Biochemist: The target is an RNA polymerase sigma factor 70 region 4 type 2 domain-containing protein from Prevotellaceae.

Target sequence: MSKEETIEHLFRMHYGAMFRLAVAILHDSDEAKDAVSEVFARLFRDNTHLPKKGTSGYLLVSVRNQCLDIIRQKQMRERVNKLLTTETEPDLSHVQHQTDRYMALLAFADSKLTSQTRTVFRLRFDQRLSYKAIAEQTGISEAAVYKHLAQAIKKMKEQFNPNQK

Starting minibinder: MKFTKEQLEALIEIIDEIFDELSDDPTDEEVYDKLKELSIEDREKIFDAAPEYGDIVDYLNATGAEDLNNLFRKLMMKYEQLFFMVILS

Predicted starting complex, target first:
């Protein structure tokens, strides 16, 4: 597989997860898309080898770090422009909070969802496959895909928002 | 949590109105941008009021509605992105 084909494959396999973390951190879809793209551009430039085991975690940490760089650059520009409107260091605890929650959500999916529900969830949210494509790849009906996604979301909602009553 | 027929109809109308401008297969970015047009309060209200998949299916089956796949697909796509916006906020 060519270098370009390898990067394209990783992009397809991981873009959805990376975007969801980036947009949670940056609150801006264009910046989130750019952050993910920059991670892959660096992998291409640096000829970084990623083993199949651990690649997802590496990419999530990489996009988190790219988001931190973007935030720091914005805050540096604001401090200079405002001539010390504040002297306090920026509070970046929300970035770690967002990352920890997403990692916990993915770990929950891997340990608590049934095998087929987990497979459908990952195909949908990591790879952004359409419901039809998931049905074709897994050999189940589109209605069954919807049911698996609803079950996954229900369980995650219960686990991560128990006080939503 | 169970919803009345009227609550489900109102929720479906709100969701359809919000996402009327989206294509049949929008990207995550398009859905996120549309949801971001809502206030944080409205996003949380819709998320808290959103019925479980089973409640929507039970309601649609009970009413005898036909050709529900497009409506349900659109509802699920929008709910998926709203879920992540709220849970990760």
């Amino acid at each position: 597989m060519s270098k370009e084909e390898t990067i394209e494959h990783l992009f397809r396999m991981h873009y959805g997860a990376m975007f969801r973390l980036a947009v949670a951190i940056l609150h801006d879809s264009d910046e989130a898309k750019d952050a993910v793209s920059e991670v892959f551009a660096r992998l291409f430039r640096d000829n970084t080898h990623l083993p199949k085991k651990g690649t997802s975690g590496y990419l999530l940490v990489s996009v988190r770090n790219q988001c931190l760089d973007i935030i720091r650059q914005k805050q540096m520009r604001e401090r200079v422009n405002k001539l010390l409107t504040t002297e306090t260091e920026p509070d970046l605890s929300h970035v770690q909070h967002q990352t920890d929650r997403y990692m916990a959500l993915l770990a929950f999916a891997d340990s608590k969802l049934t095998s087929q529900t987990r497979t459908v969830f990952r195909l949908r949210f990591d790879q952004r496959l359409s419901y039809k494509a998931i049905a074709e790849q897994t050999g189940i009906s589109e209605a069954a895909v919807y049911k698996h996604l609803a079950q996954a979301i229900k369980k995650m909602k219960e686990q991560f928002n128990p006080n939503q009553k | 949590m169970k919803f009345t027929k009227e609550q489900l109809e109102a929720l479906i109308e709100i969701i359809d109105e919000i996402f009327d401008e989206l294509s049949d297969d929008p990207t995550d970015e398009e859905v996120y941008d549309k949801l971001k047009e809502l206030s944080i309060e409205d996003r949380e209200k819709i998320f808290d009021a959103a019925p479980e998949y089973g409640d929507i299916v039970d309601y649609l089956n009970a009413t005898g509605a036909e050709d529900l796949n497009n409506l349900f697909r659109k509802l699920m796509m929008k709910y998926e992105q709203l879920f992540f916006m709220v849970i990760l906020s």

Structural biologist: Every structure and outcome here is computed, with none confirmed by experiment.

Biochemist: What happens on changing the binder's aspartate 48 to threonine and glutamate 80 to tyrosine?

Structural biologist: Asp48 has no steady partner, while Glu80, in helix 4, forms a salt bridge with target Arg124, hydrogen-bonds to Tyr131 and touches Phe125. The variant ranks far worse, with no reliable placement on the target. Losing the salt bridge is a plausible cause, though the changes aren't separated.

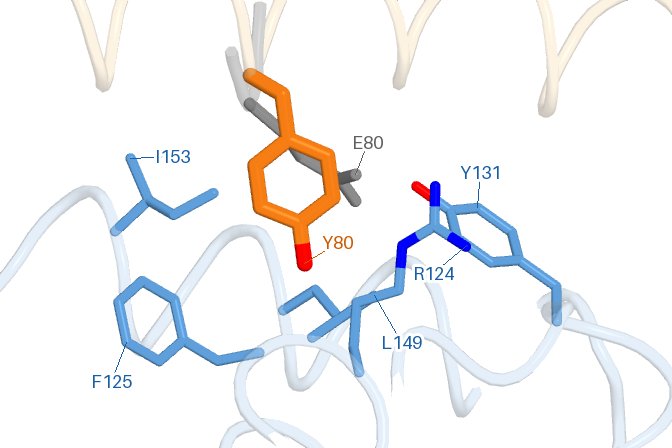
Glutamate 80 to tyrosine, with the old side chain gray, the new one orange, and target residues including Arg124, Phe125 and Tyr131 blue. Throughout, dashed lines are the polar contacts of just the one model drawn; the discussion ignores those that don't recur across predictions.

Biochemist: And methionine 76 to phenylalanine with phenylalanine 84 to leucine?

Structural biologist: Both are in helix 4, where Met76 touches target Ala150, and Phe84 meets Arg20, Leu105, Phe121 and Phe125. Predicted binding is essentially unchanged, so the starting design remains the current lead. The new ring at 76 also reaches target Tyr131, Tyr146, Leu149 and Ile153, while the smaller leucine loses Arg20 and Leu105. Gain and loss may cancel.

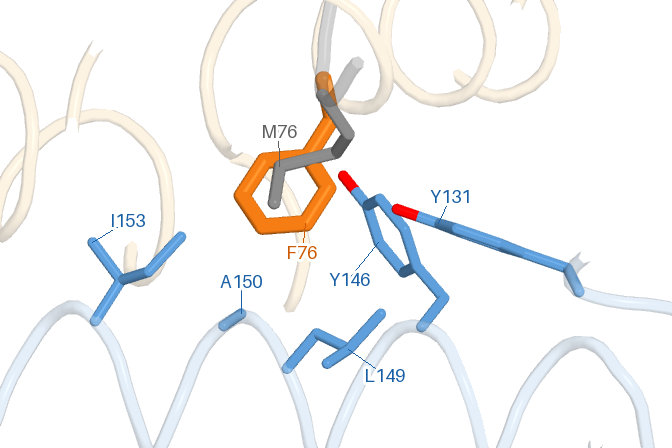
Methionine 76 to phenylalanine, with target Tyr131, Tyr146, Leu149, Ala150 and Ile153.

Biochemist: What about phenylalanine 83 to tryptophan?

Structural biologist: Phe83 nestles among target Leu105, Ile153, Met156 and Lys157. The calculation strongly disfavors the change and yields no convincing complex. Tryptophan's larger ring system probably overfills this mostly hydrophobic site.

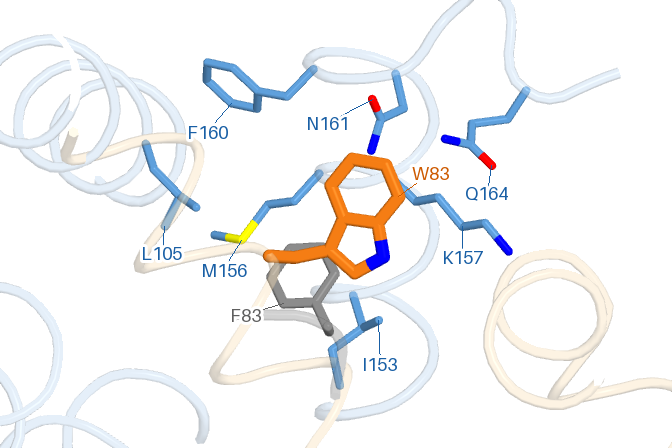
Phenylalanine 83 to tryptophan, overlaid on the earlier pose, near target Leu105, Ile153, Met156 and Lys157.

Biochemist: Asparagine 69 to serine, together with lysine 78 to isoleucine?

Structural biologist: Neither of these helix 4 residues holds a steady target contact. Predicted affinity rises sharply, and this becomes the current lead. Ser69 only grazes target Glu142 and Tyr146, and Ile78 has no regular partner, so the contacts don't explain the gain or say which change matters.

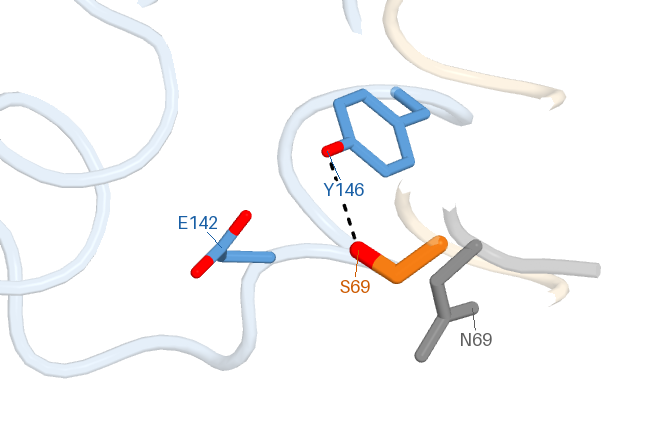
Asparagine 69 to serine, with target Glu142 and Tyr146.

Biochemist: How does glutamate 52 to aspartate fare?

Structural biologist: In the current lead, Glu52 of helix 3 forms a salt bridge with target Lys154. The variant ranks about level and isn't kept. The shorter aspartate hardly reaches the lysine, suggesting that this bridge contributes little.

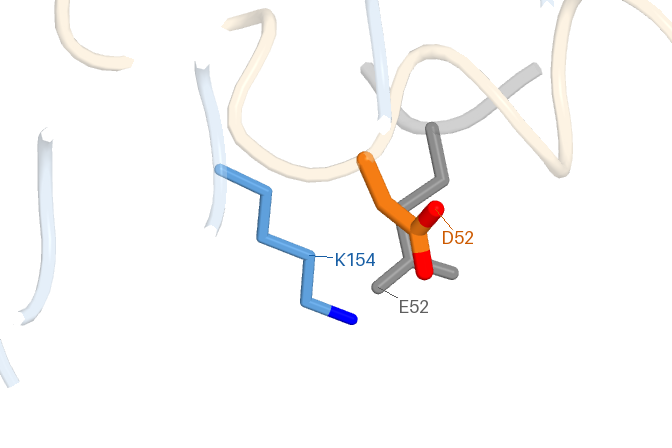
Glutamate 52 to aspartate, with target Lys154.

Biochemist: Tyrosine 32 to arginine, plus serine 69 to glycine?

Structural biologist: Tyr32, in helix 2, rests against target Val23, and Ser69 skims Glu142 and Tyr146. Predicted binding is greatly reduced. The binder shifts, Arg32 only brushes target Val23 and His27, and neighboring Asp28 and Glu29 lose their polar links to target Arg20 and Tyr15. Arginine may be a poor substitute for a flat ring, or glycine may loosen helix 4.

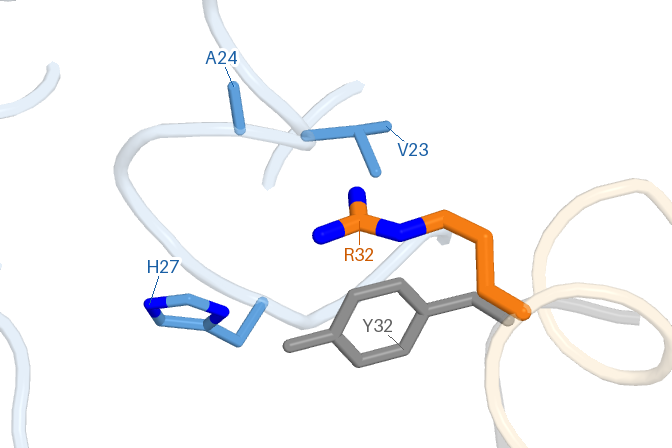
Tyrosine 32 to arginine, with the old binder overlaid on the new pose, near target Val23, Ala24 and His27.

Biochemist: What of tyrosine 32 to asparagine with glutamate 80 to asparagine?

Structural biologist: Tyr32 covers target Val23, while Glu80 bonds to Arg124 and Tyr131 and lies along Phe125 and Ile153. This ranks far worse, and no dependable binding mode emerges. A short, neutral amide supplies neither the ring surface nor the charge, and either loss could be responsible.

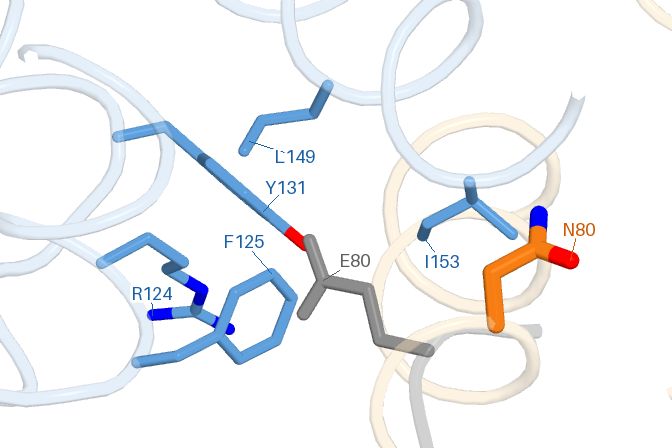
Glutamate 80 to asparagine, overlaid on the earlier pose, near target Arg124, Phe125 and Tyr131.

Biochemist: And glutamate 80 to arginine alone?

Structural biologist: That replaces the partner of target Arg124 and Tyr131. It is heavily disfavored by the calculation, which cannot place the binder with confidence. A positive charge would probably repel Arg124 where glutamate attracts it.

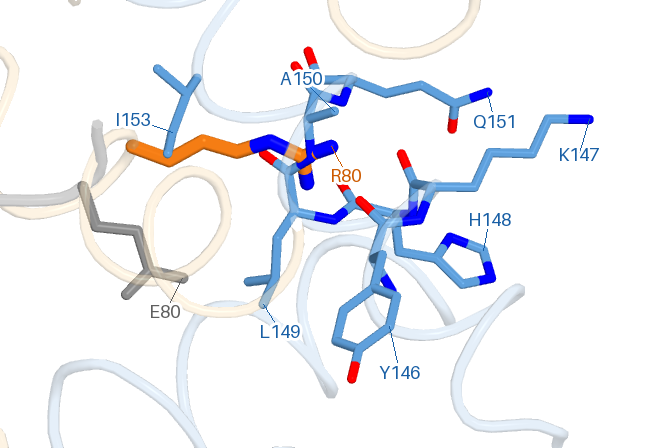
Glutamate 80 to arginine, overlaid on the earlier pose, with target residues including Tyr146, Leu149, Ala150 and Ile153.

Biochemist: Glycine 54 to leucine and asparagine 61 to methionine?

Structural biologist: Both sit in helix 3 without lasting target contacts. The variant ranks better and takes over as the current lead, retaining Ser69 and Ile78. Leu54 just brushes target Ala150, and Met61 has no steady partner. Elsewhere, binder Asp28 and Asp48 gain salt bridges to target Arg124 and Lys157, although some other contacts lapse. Replacing glycine might steady the helix, but neither change is isolated.

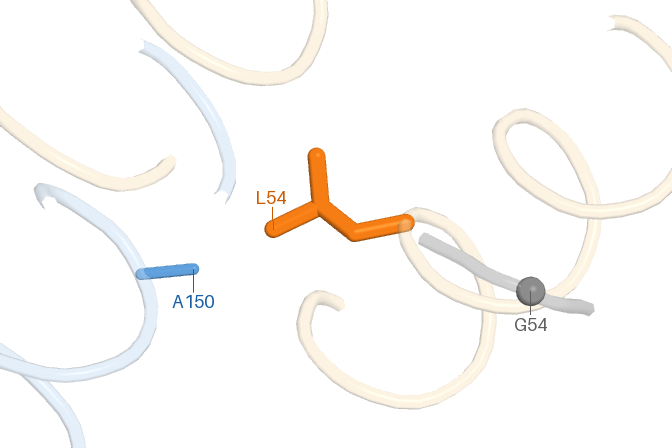
Glycine 54 to leucine, with the old binder overlaid on the new pose, beside target Ala150.

Biochemist: What does the binder's phenylalanine 19 to isoleucine do?

Structural biologist: This residue lies in helix 1, away from the target. Predicted binding is improved, so Ile19 joins the current lead. It makes no direct contact either, but binder Phe47 now meets target Ile153, while Asp58 loses a salt bridge to target Lys147. Altered packing within the binder is a possible explanation.

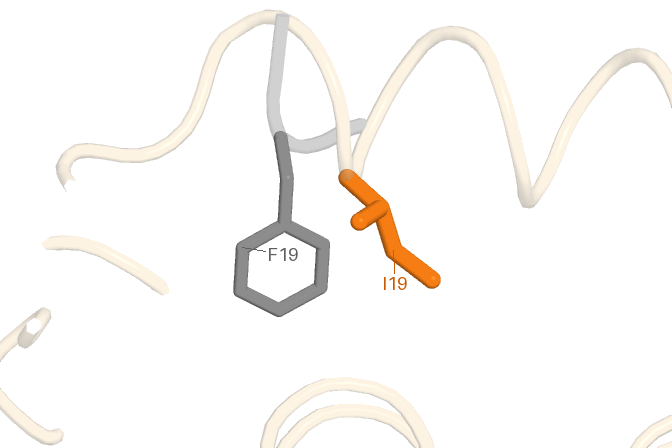
Phenylalanine 19 to isoleucine, with no target residue close enough to draw.

Biochemist: Phenylalanine 84 to isoleucine, with valine 86 to isoleucine?

Structural biologist: Phe84 now spans target Arg20, Tyr102, Leu105, Phe121 and Phe125, whereas Val86 merely grazes Asn161. Predicted affinity falls steeply. Ile84 keeps only Arg20, and Ile86 remains peripheral. I suspect position 84: leucine, tolerated alongside Phe76, still reached both target phenylalanines, which isoleucine, branching nearer the backbone, does not.

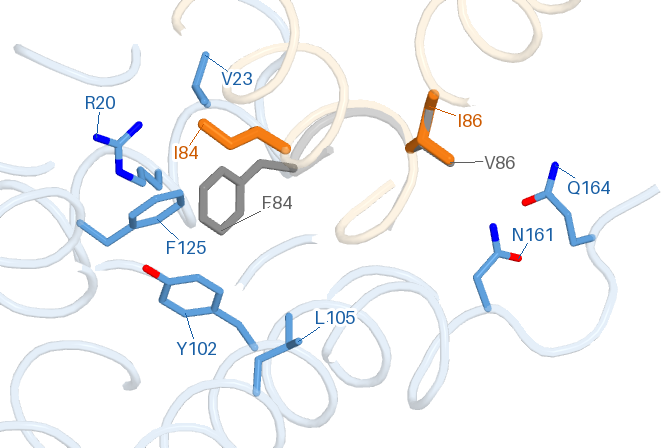
Phenylalanine 84 to isoleucine and valine 86 to isoleucine, near target Arg20, Tyr102, Leu105, Phe125 and Asn161.

Biochemist: How about glutamate 80 to isoleucine?

Structural biologist: Glu80 combines polar bonds to target Arg124 and Tyr131 with nonpolar contact at Phe125 and Ile153. The variant ranks far worse. Of those partners, isoleucine retains just Ile153. Its hydrocarbon side chain can neither pair with a charge nor accept a hydrogen bond, which likely explains the drop.

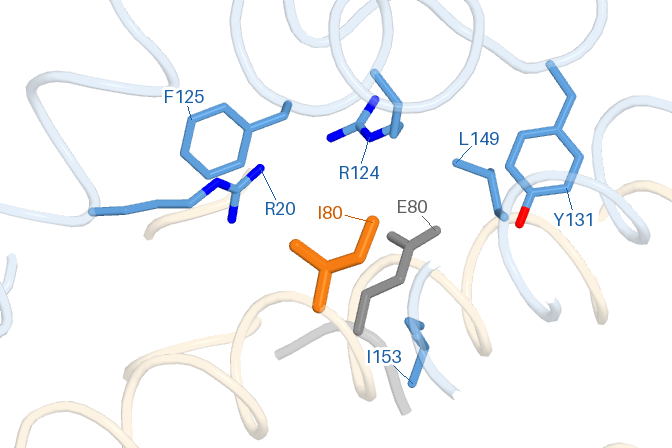
Glutamate 80 to isoleucine, near target Arg124, Phe125, Tyr131 and Ile153.

Biochemist: And glutamate 80 to methionine with leucine 88 to valine?

Structural biologist: Glu80 holds target Arg124 and Tyr131. Leu88, near the end of helix 4, fits against Ala24, Arg101 and Tyr102, with a backbone hydrogen bond to Gln98. Predicted binding is much reduced. Met80 touches target Phe121, Phe125 and Ile153 but loses the polar bonds, and Val88 keeps only Tyr102. Both losses may contribute.

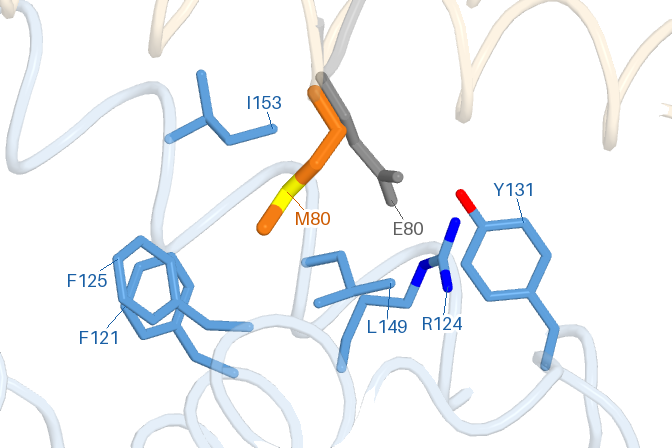
Glutamate 80 to methionine, near target Phe121, Arg124, Phe125, Tyr131 and Ile153.

Biochemist: Tyrosine 32 to histidine and leucine 88 to serine?

Structural biologist: Tyr32 lies over target Val23 and Ser29, and Leu88 occupies the site by Ala24, Arg101 and Tyr102. The calculation strongly disfavors the pair. His32 still meets Val23, while Ser88 preserves only the backbone bond to target Gln98. Like valine, serine seems too short for this site, though the histidine could also matter.

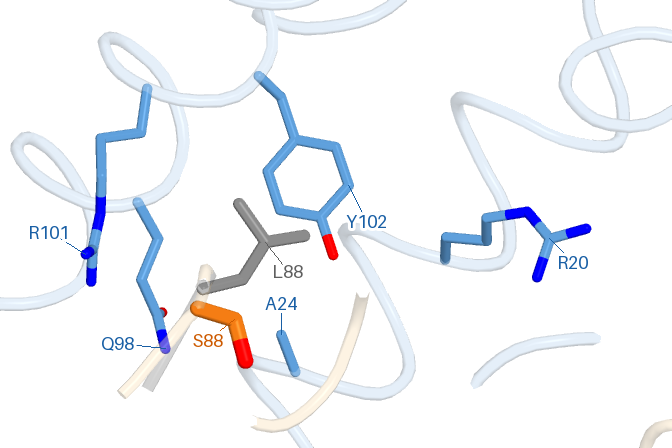
Leucine 88 to serine, near target Ala24, Gln98, Arg101 and Tyr102.

Biochemist: What about glutamate 29 to aspartate with glutamate 80 to glutamine?

Structural biologist: Glu29, in helix 2, touches target Lys33 and forms a salt bridge with Arg128, while Glu80 forms its bridge with Arg124. The variant ranks worse, though less severely than the other replacements at 80. Asp29 pairs with both Lys33 and Arg128. Gln80 keeps glutamate's shape and hydrogen-bonds to Arg124 and Tyr131, so its missing charge is the likelier cause.

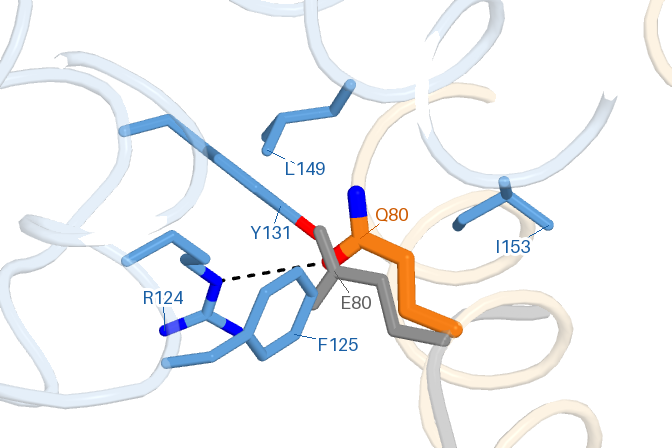
Glutamate 80 to glutamine, near target Arg124, Phe125, Tyr131 and Ile153.

Biochemist: Aspartate 28 to glutamate, plus phenylalanine 47 to isoleucine?

Structural biologist: Asp28, in helix 2, bridges target Arg124 and Arg128, and Phe47, in helix 3, leans on Ile153 and Lys157. Predicted affinity holds about steady, and the current lead stays. Glu28 swaps Arg124 for Arg20 and touches target Phe19. Ile47 loses Ile153 but adds a backbone hydrogen bond to Lys157. These look like even trades.

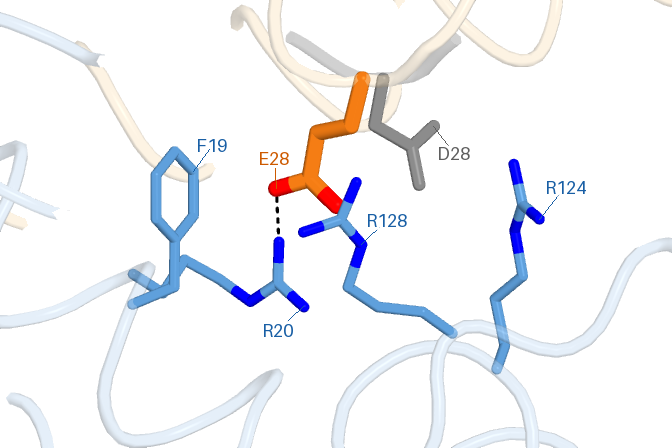
Aspartate 28 to glutamate, with target Phe19, Arg20, Arg124 and Arg128.

Biochemist: And aspartate 28 to asparagine?

Structural biologist: That removes the charge facing target Arg124 and Arg128. The variant ranks about the same and isn't adopted. Asn28 hydrogen-bonds to Arg124, and binder Glu29 loses its bridge to Arg128. Charge therefore appears dispensable at 28.

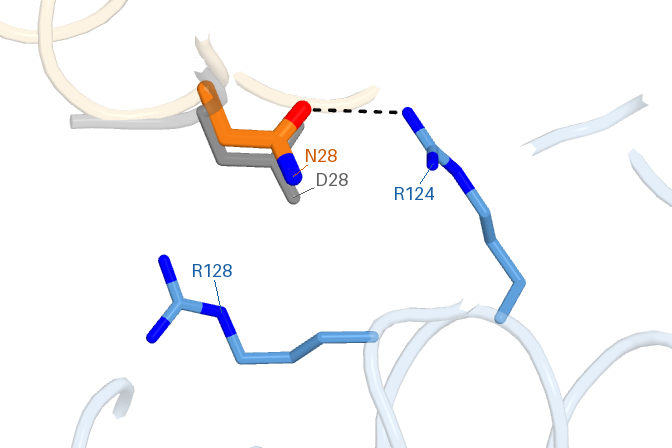
Aspartate 28 to asparagine, with target Arg124 and Arg128.

Biochemist: Which design comes out best overall?

Structural biologist: The one carrying Ile19, Leu54, Met61, Ser69 and Ile78. It ranks far better than the start, with a confidently predicted interface.

Final sequence: MKFTKEQLEALIEIIDEIIDELSDDPTDEEVYDKLKELSIEDREKIFDAAPEYLDIVDYLMATGAEDLSNLFRKLMMIYEQLFFMVILS

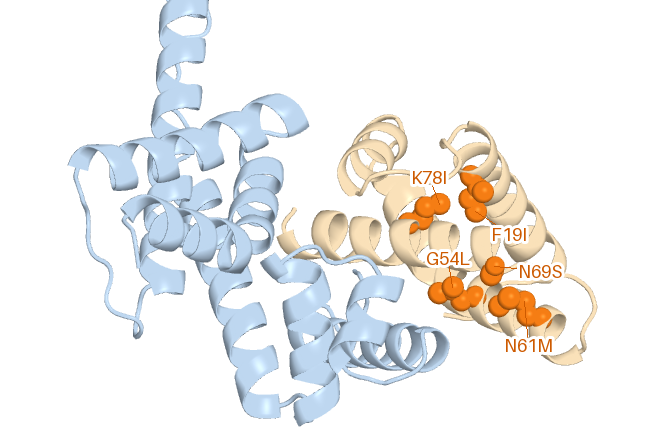
The final complex, with the target pale blue, the binder pale orange, and side chains differing from the start as orange spheres.

Biochemist: So what does this target want from a binder?

Structural biologist: The predictions favor an interface carried by helix 4. Glu80 supplies a negative charge for target Arg124 and a hydrogen bond acceptor for Tyr131, and every variant replacing it ranks lower. Around it, they favor hydrophobic side chains of suitable size: phenylalanine at 83 against target Leu105, Ile153 and Met156, a residue at 84 that reaches Phe121 and Phe125, and leucine at 88 against Ala24 and Tyr102. On helix 2, they favor tyrosine at 32 over target Val23, although the evidence for 32, 84 and 88 comes from paired changes.

Positions 28 and 52 look tolerant of conservative changes, as perhaps do 47 and 76. The retained changes all lie at positions with little direct contact, so those are worth exploring. The predictions argue against a neutral or positive residue at 80 and tryptophan at 83, and probably against isoleucine at 84 or a short side chain at 88.